# Substitutions in a minibinder against a DUF3343 protein

The binder covered a target surface made of one helix, neighbouring strands and loops, and the C-terminal tail. The target was a DUF3343 domain-containing protein from Eubacteriales, possibly one domain of it, and the 85-residue minibinder met it with its third and fourth helices.

Target sequence: MVYYLLICRSLTYAQRSAKALEHAGITAIVSRVPTILSSSGCGYGVKLSAKHISNALIVLKNAELHPLKIYVQYADGNFNEVNL

Starting binder: PFEEIKKKLRKAAKQAETKEEMVEAFREAFEEAAKEENAEELFQLALDVIPEFVEEFGARTGEDRKELSDEVQKAIKTVIRALDD

The predicted pose of the binder on its target:
């Protein structure tokens, strides 16, 4: 299973993002940012299946809940930032 | 609008023999898309296709997903930057 991890500015933003996605029918889980991805070690994000990413970003844009960074987690567990 | 591009990438994910062939397939697909679409639409396309086809190729060939994804993003970024002139 391939996932996106959407990094949020705070736990509150991650909670709001997850709620907005769930309201729109997209399963999303608030997740602590792995230490290897965060120099501060205190970050939070939202994890969702990669197949929902286009709809998820539309929902979040409409709610003005823009992610700070976007990571893909591949089936082998490795993260890769999408930075275009 | 992107279904033909996704078909081409899915075919490449199943048939490409090297990482370089897979990266080139992404580059060609995005160059074709760039003829009709803007940078925001190319960004959305990238988010849709990178996870699926990098994972599919990597699972089939054993290639490092992170390394392939980095090279694919480099190719796509070049295409997107050309649009911004």
């Amino acid at each position: 299973m391939v996932y996106y991890l959407l990094i949020c500015r705070s736990l509150t933003y991650a909670q709001r993002s997850a709620k907005a996605l769930e309201h729109a029918g997209i399963t999303a889980i608030v997740s602590r940012v792995p230490t290897i991805l965060s120099s501060s070690g205190c970050g939070y994000g939202v994890k969702l299946s990669a197949k929902h990413i286009s709809n998820a970003l539309i929902v979040l844009k409409n709610a003005e809940l823009h992610p700070l960074k976007i990571y893909v987690q591949y089936a082998d567990g490795n993260f890769n930032e999408v930075n275009l | 609008p992107f279904e033909e591009i996704k078909k081409k990438l899915r075919k490449a994910a199943k048939q490409a023999e090297t990482k370089e062939e897979m990266v080139e397939a992404f580059r060609e697909a995005f160059e074709e898309a760039a003829k009709e679409e803007n940078a925001e639409e190319l960004f959305q396309l990238a988010l849709d296709v990178i996870p699926e086809f990098v994972e599919e190729f990597g699972a089939r060939t054993g290639e490092d997903r992170k390394e392939l994804s980095d090279e694919v993003q480099k190719a796509i970024k070049t295409v997107i930057r050309a649009l911004d002139d």

All structures and outcomes here were computed, and no affinity was measured. Each trial altered the reference, meaning the best design so far, and was compared with it. Substitutions were always in the binder.

Trial 1. The substitutions were isoleucine 50 to valine, arginine 65 to methionine and serine 69 to lysine. Ile50 grazed target Tyr74, Arg65 packed on it, and Ser69 hydrogen-bonded to target Tyr74 and Asn80. With these engineered in, the target was predicted to find the binder a far looser partner. No reliable pose emerged, so the cause could not be traced.

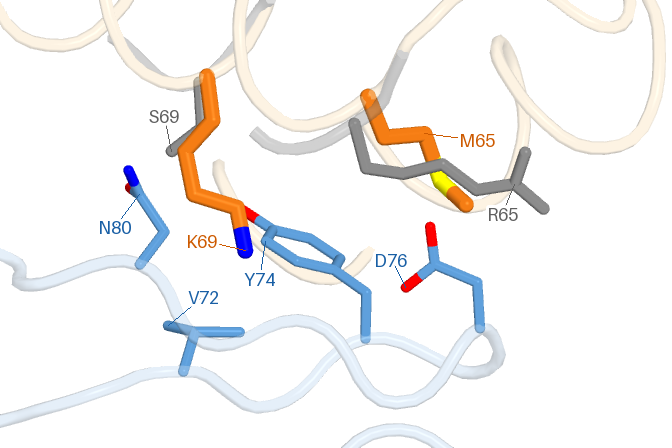
Serine 69 to lysine and arginine 65 to methionine, overlaid on the reference pose near target Tyr74 and Asn80, with old side chains gray, new ones orange and target residues blue. Throughout, dashed lines are the polar contacts of just the one model drawn; the discussion ignores those that don't recur across predictions.

Trial 2. Valine 49 to threonine and threonine 78 to glutamate, both without steady target contact, accompanied glutamine 73 to histidine. Gln73 hydrogen-bonded to target Asn80 and the backbone of Glu81 and Asn83. Predicted affinity after these substitutions: reduced. His73 kept the Asn80 bond but lost those to the backbone, though the other substitutions could equally have been responsible.

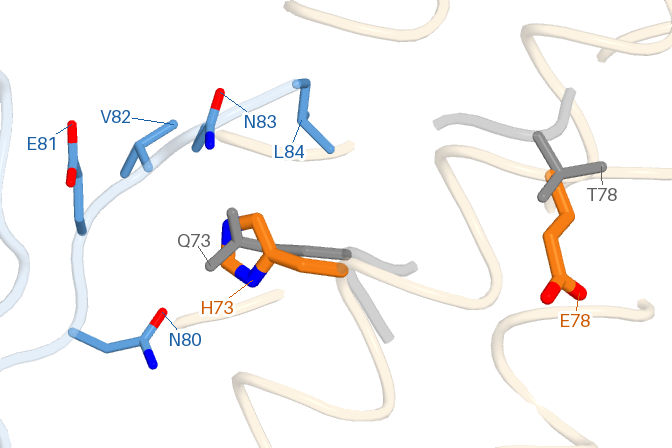
Glutamine 73 to histidine and threonine 78 to glutamate, with target Asn80 through Leu84.

Trial 3. Arginine 65 to methionine, serine 69 to tyrosine and aspartate 70 to lysine changed the residues facing target Tyr74 and Asn80. This binder was a far weaker predicted hit than the reference. Tyr69 packed on target Val72, Tyr74 and Asn80, but the hydrogen bonds from positions 69 and 70 vanished and Met65 only brushed Tyr74. Bulk apparently could not replace polar pairing.

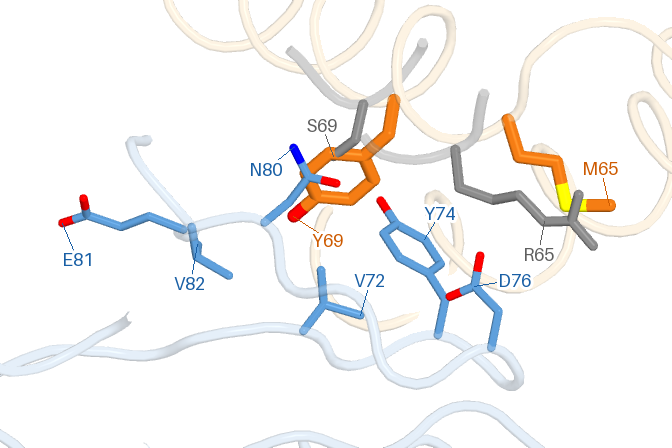
Serine 69 to tyrosine and arginine 65 to methionine, with target Val72, Tyr74 and Asn80.

Trial 4. The substitutions were arginine 65 to tyrosine, lysine 66 to asparagine, serine 69 to leucine and lysine 77 to tyrosine. The first three sites touched target Tyr74 or Asn80, while Lys77 bonded to the backbone of target Asn83 and packed on Leu84. By the model's reckoning, the variant bound far more weakly. It had no trustworthy pose from which to read a reason.

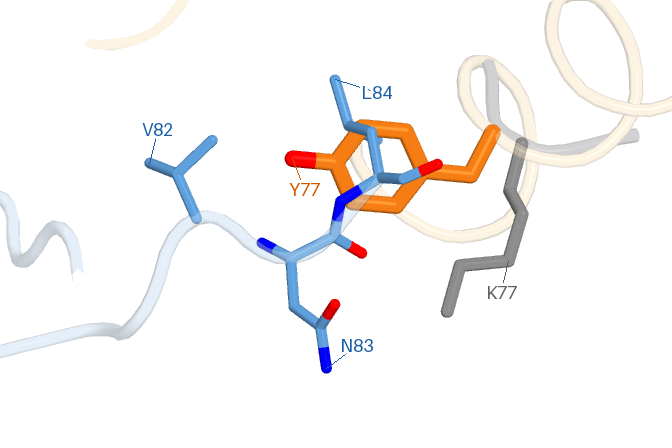
Lysine 77 to tyrosine, overlaid on the reference pose beside target Val82, Asn83 and Leu84.

Trial 5. Leucine 47 to phenylalanine came with valine 54 to methionine and glutamine 73 to histidine. Leu47 packed on target Tyr4, Ile53 and Val82, Val54 on target Tyr74, and Gln73 bonded to the tail. The variant was predicted to underperform the reference. Phe47 reached further, to target Leu57, Ile70 and Leu84, but Met54 and Ser69 drew away from Tyr74, which may have outweighed that gain.

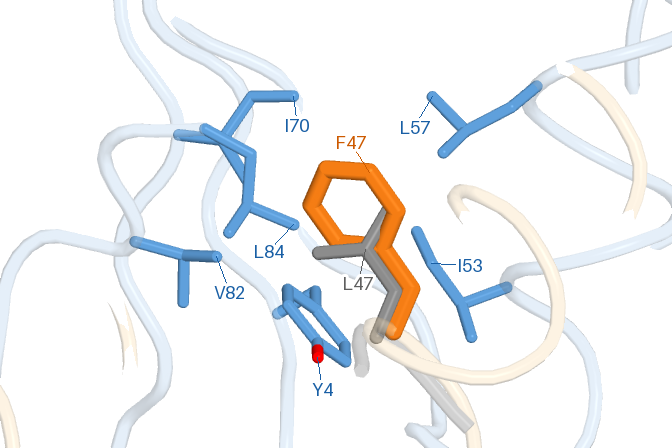
Leucine 47 to phenylalanine among target Tyr4, Ile53, Leu57, Ile70, Val82 and Leu84.

Trial 6. The substitutions were proline 51 to isoleucine, serine 69 to histidine, glutamine 73 to valine and isoleucine 76 to methionine. Pro51 sat on target Tyr4, Ala50 and Val72, Ser69 and Gln73 bonded to target Asn80, and Ile76 packed on target Leu84. The target was expected to find this a looser partner. Ile51 broadened its packing and His69 bonded to target Tyr74 and the Glu81 backbone. However, Val73 could not hydrogen-bond and binder Asp70 and Lys77 lost their bonds too, plausibly loosening the tail.

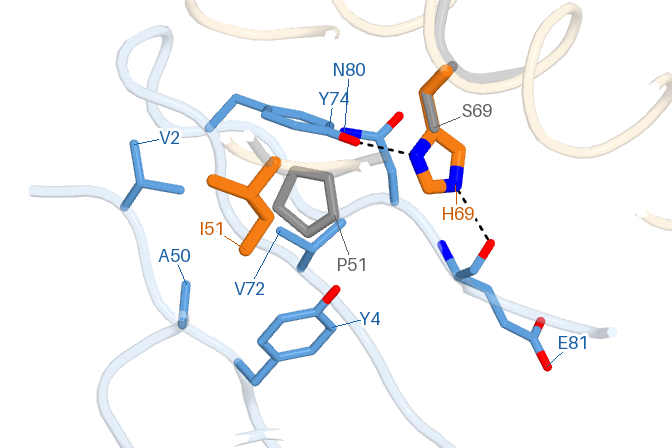
Proline 51 to isoleucine and serine 69 to histidine, with target Tyr4, Val72, Tyr74 and Glu81.

Trial 7. The substitutions were leucine 47 to valine, aspartate 48 to alanine, arginine 65 to lysine and isoleucine 80 to leucine. Leu47 lay in the hydrophobic patch by target Tyr4, Asp48 bonded to target Ser54, Arg65 touched target Tyr74, and Ile80 grazed target Leu84. Computed affinity afterwards: reduced. Val47 touched target Leu57 but stopped packing on Tyr4 and Val82, and Ala48 lost the hydrogen bond. Both were probably too short.

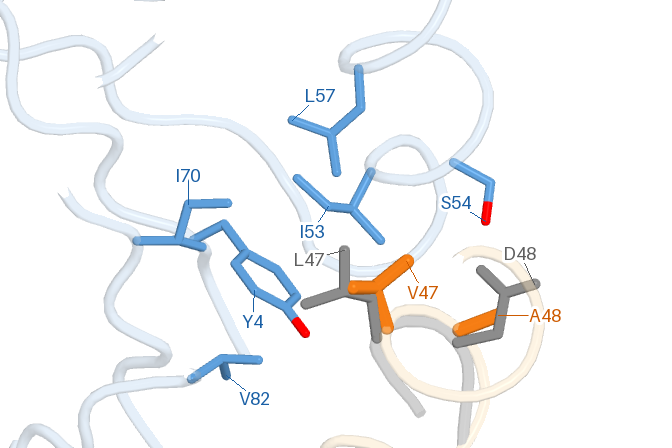
Leucine 47 to valine and aspartate 48 to alanine, with target Tyr4, Ile53, Ser54 and Val82.

Trial 8. The substitutions were glutamate 40 to arginine, proline 51 to asparagine, aspartate 70 to asparagine and glutamine 73 to arginine. Glu40 grazed target Lys61, Pro51 sat by target Val72, and Asp70 and Gln73 bonded to target Asn80. The variant was a comparable predicted hit, and the reference stayed. Asn51 bonded to target Tyr74, Asn70 to Asn80, and Arg73 to the Asn83 backbone. These bonds perhaps offset the shift of binder Leu47 from its usual packing onto target Leu84.

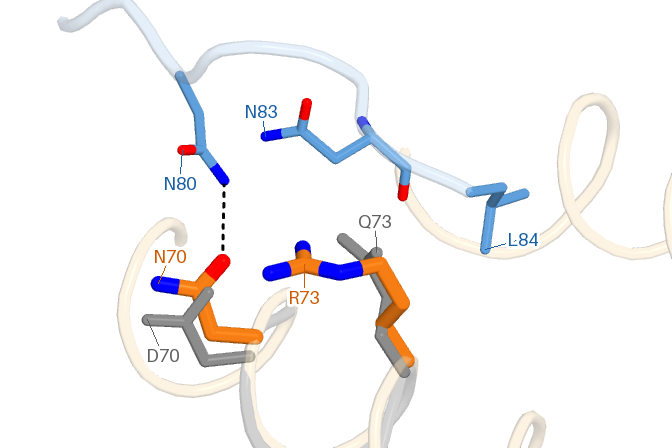
Glutamine 73 to arginine and aspartate 70 to asparagine, with the reference overlaid on the new pose beside target Asn80, Asn83 and Leu84.

Trial 9. Phenylalanine 43 to leucine, leucine 47 to alanine and serine 69 to alanine trimmed side chains touching target Leu84, Tyr4 and Tyr74, respectively. The model reckoned this a weaker binder. Leu43 still met Leu84, but Ala47 packed only on target Ile53 and Ala69 made no hydrogen bonds. Binder Asp64 also approached target Asp76, so lost contacts and charge repulsion may both have mattered.

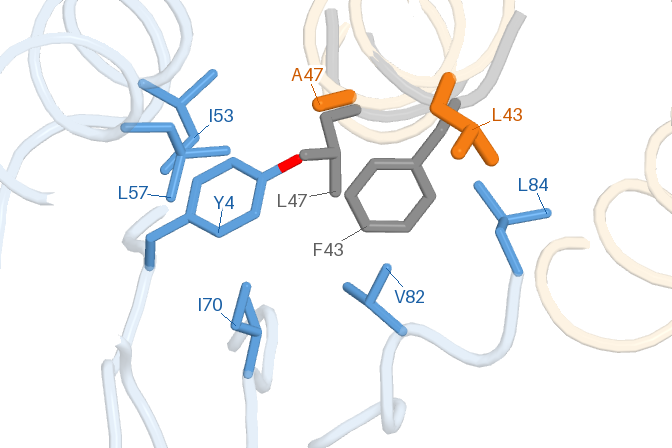
Leucine 47 to alanine and phenylalanine 43 to leucine, with target Tyr4, Ile53 and Leu84.

Trial 10. The substitutions were glutamine 44 to leucine, alanine 59 to aspartate, arginine 65 to leucine and serine 69 to histidine. Gln44 grazed target Ser54 and Leu57, Ala59 had no steady contact, and Arg65 and Ser69 met target Tyr74. The variant was predicted to outperform the reference, and replaced it. Leu44 packed on target Leu57 and Ile58 and made a backbone hydrogen bond with Ser54. Leu65 stayed on Tyr74, while His69 bonded to Tyr74 and the target Glu81 backbone. Covering the greasy helix face probably helped, but no substitution was isolated, and His69 had not sufficed in trial 6.

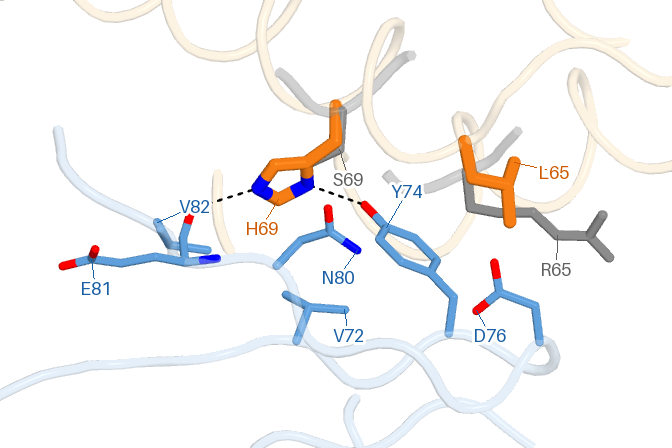
Serine 69 to histidine and arginine 65 to leucine, with target Tyr74, Asn80 and Glu81.

Trial 11. The substitutions were phenylalanine 43 to tryptophan, leucine 44 to alanine, valine 54 to isoleucine and glutamine 73 to histidine. Phe43 and Gln73 met the target's tail, Leu44 its helix, and Val54 its Tyr74. The target was predicted to find this a far looser partner. Trp43 spread along the tail and His73 kept the backbone bonds, but Ala44 left target Leu57 and Ile58 uncovered, a likely cost.

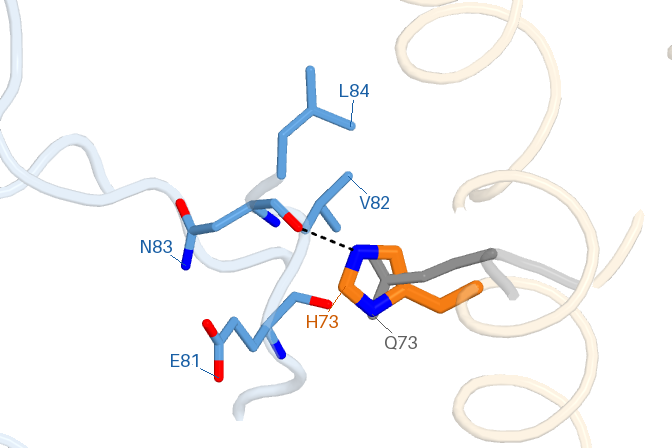
Glutamine 73 to histidine beside target Glu81 through Leu84.

Trial 12. The substitutions were alanine 46 to leucine, isoleucine 50 to glutamate, glutamate 55 to arginine and lysine 77 to glutamate. Ala46 and Ile50 grazed target Leu84 and Tyr74, respectively, Glu55 packed on target Val2 and Tyr74, and Lys77 on Leu84. Predicted affinity afterwards: greatly reduced. No dependable pose was found, leaving the cause unresolved.

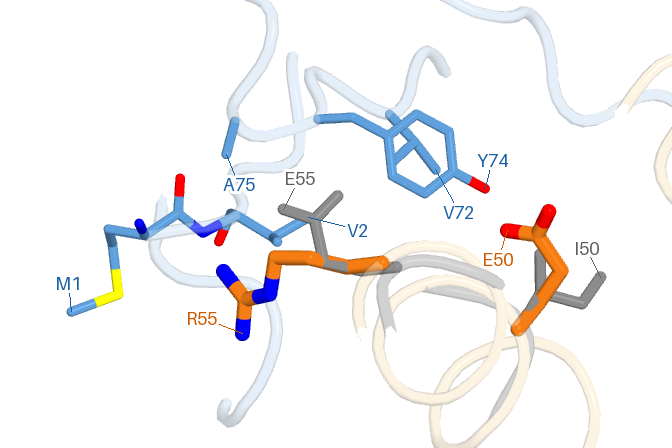
Glutamate 55 to arginine and isoleucine 50 to glutamate, overlaid on the reference pose near target Val2, Tyr74 and Ala75.

Trial 13. The substitutions were isoleucine 50 to tyrosine, proline 51 to valine and glutamine 73 to phenylalanine. Ile50 brushed target Tyr74, Pro51 packed on target Tyr4 and Val72, and Gln73 bonded to the tail backbone. This was a far weaker predicted hit. Tyr50 bonded to Tyr74, but binder Val54 left that ring, Val51 left Val72, and Phe73 offered only packing. Every replacement of Ile50 had accompanied a large predicted loss, suggesting a structural role.

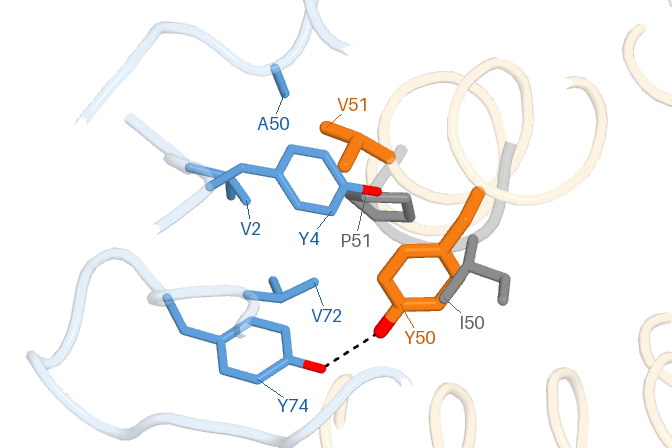
Proline 51 to valine and isoleucine 50 to tyrosine, with target Tyr4, Val72 and Tyr74.

Trial 14. Leucine 47 to alanine changed the residue in the target's hydrophobic patch, while leucine 65 to lysine and histidine 69 to alanine changed those on target Tyr74. By the model's reckoning, binding was far weaker. Lys65 still touched Tyr74, but Ala47 packed only on target Ile53 and Ala69 hardly reached the target. As in trial 9, these alanines seemed too small.

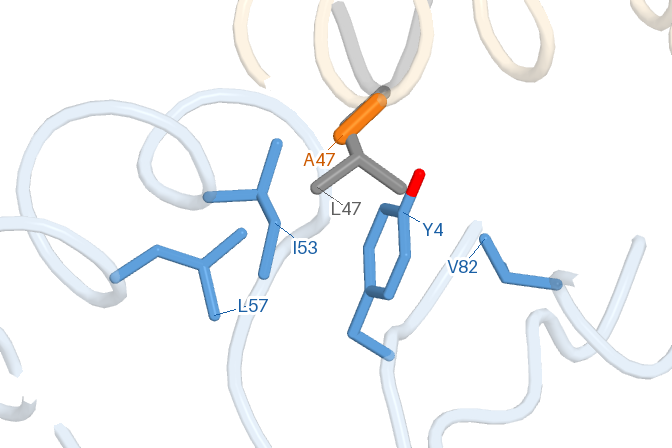
Leucine 47 to alanine, with target Tyr4, Ile53, Leu57 and Val82.

Trial 15. The substitutions were leucine 44 to arginine, leucine 47 to methionine, leucine 65 to isoleucine and isoleucine 76 to leucine. The old residues packed, in order, on target Leu57, Tyr4, Tyr74 and Leu84. The variant was predicted to fall far short of the reference. Met47, Ile65 and Leu76 preserved their packing, but Arg44 lost target Leu57 and the Ser54 bond, and binder His69 lost its bond to target Glu81. A charge probably suited the hydrophobic helix face poorly.

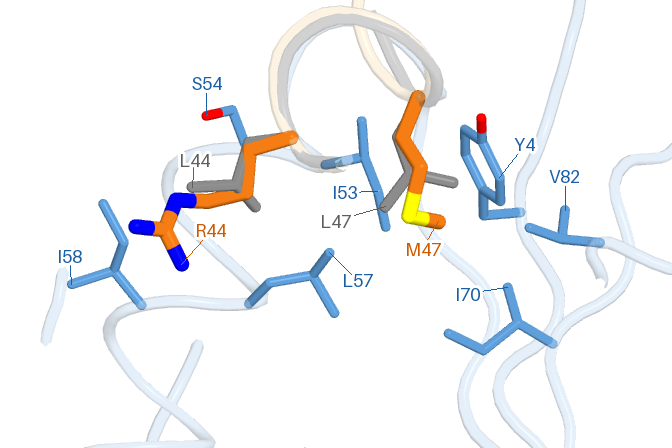
Leucine 47 to methionine and leucine 44 to arginine, with target Tyr4, Ser54, Leu57 and Ile58.

Trial 16. Alanine 29 to serine, glutamate 37 to alanine and glutamate 71 to lysine lay in helix 2, a loop and helix 4, all without steady target contact. The target was predicted to find this a tighter partner, and it became the reference. The new residues made no steady contact either, but binder Phe43 gained target Ile70, Pro51 regained target Ala50, and Glu55 bonded again to the target Ala75 backbone. The effect seemed indirect, and the contacts did not reveal its source.

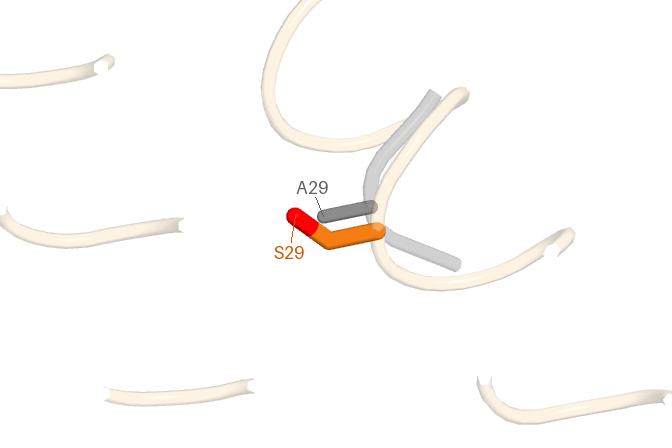
Alanine 29 to serine, with no target residue near enough to draw.

Trial 17. The substitutions were glutamate 40 to aspartate, proline 51 to leucine and isoleucine 76 to leucine. Glu40 formed a salt bridge with target Lys61, Pro51 packed on target Tyr4, Ala50 and Val72, and Ile76 on target Leu84. Modelled affinity afterwards: reduced. Asp40 kept the bridge, but Leu51 touched only target Val2, Leu76 lost contact, and binder Leu47 lost its hold on Tyr4. Helix 3 had probably shifted out of its seat.

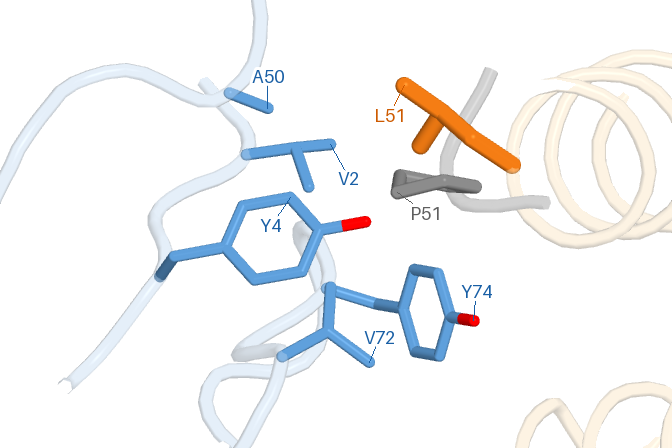
Proline 51 to leucine, with target Val2, Tyr4, Ala50 and Val72.

Trial 18. The substitutions were leucine 44 to methionine, leucine 47 to glutamine, valine 54 to isoleucine and isoleucine 76 to methionine. The old residues packed, in order, on the target's helix, hydrophobic patch, Tyr74 and Leu84. This was a weaker predicted hit. Met44 and Ile54 kept their packing, while Met76 only grazed Leu84. Gln47 bonded to target Tyr4 but packed only on Ile53, suggesting that an amide suited this patch poorly.

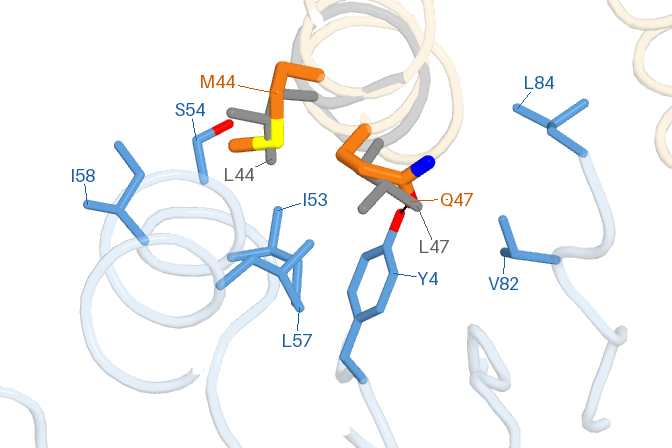
Leucine 47 to glutamine and leucine 44 to methionine, with target Tyr4, Ile53, Leu57 and Ile58.

Trial 19. Phenylalanine 2 to leucine and methionine 22 to leucine, both without steady target contact, accompanied glutamine 73 to histidine. Gln73 bonded to the backbone of target Glu81 and Asn83. The model reckoned the variant about as good a binder as the reference, which was retained. His73 kept the tail packing and the Asn83 bond, and binder Lys77 added a bond there. Histidine thus seemed tolerable and unlikely to explain the earlier losses alone.

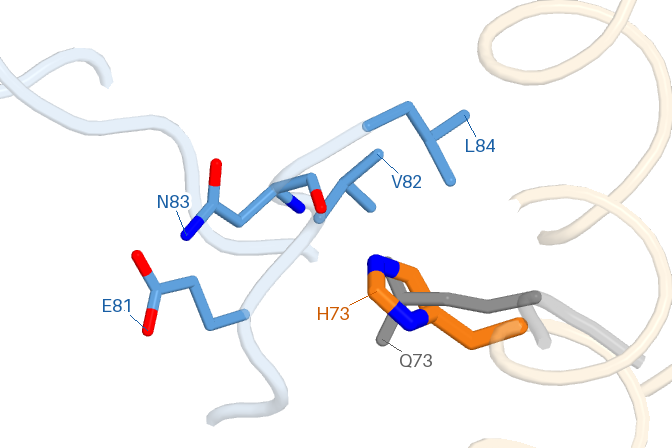
Glutamine 73 to histidine, with target Glu81, Val82, Asn83 and Leu84.

The best design came from trial 16, carried the substitutions of trials 10 and 16, and had a confidently modelled interface. It was predicted to bind far better than the start.

Final binder: PFEEIKKKLRKAAKQAETKEEMVEAFRESFEEAAKEANAEELFLLALDVIPEFVEEFGDRTGEDLKELHDKVQKAIKTVIRALDD

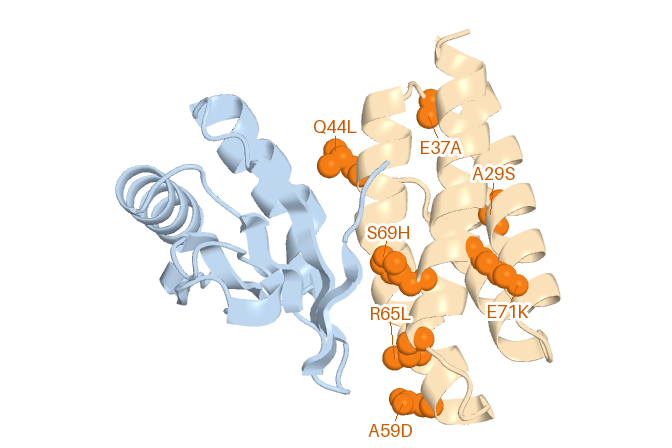
The final complex, with the target pale blue, the binder pale orange and side chains that differ from the start as orange spheres.

The predictions favored hydrophobic cover of target Tyr4, Ile53, Leu57, Ile58, Ile70 and Val82, supplied by binder Phe43, Leu44 and Leu47, with Pro51 seated beside them. Around target Tyr74 they favored nonpolar Val54 and Leu65 and a hydrogen-bonding residue at 69, best histidine in the company of Leu44 and Leu65. Along the tail they favored a backbone hydrogen-bond partner at binder position 73, where glutamine, histidine or arginine could serve, and Ile76 against target Leu84. At the rim, binder Glu40, Asp48 and Glu55 paired with target Lys61, Ser54 and the Ala75 backbone. The predictions disfavored small or polar side chains at binder positions 44 and 47, loss of hydrogen bonding at 69 or 73, and replacement of Ile50, though each of these was tested only alongside other substitutions.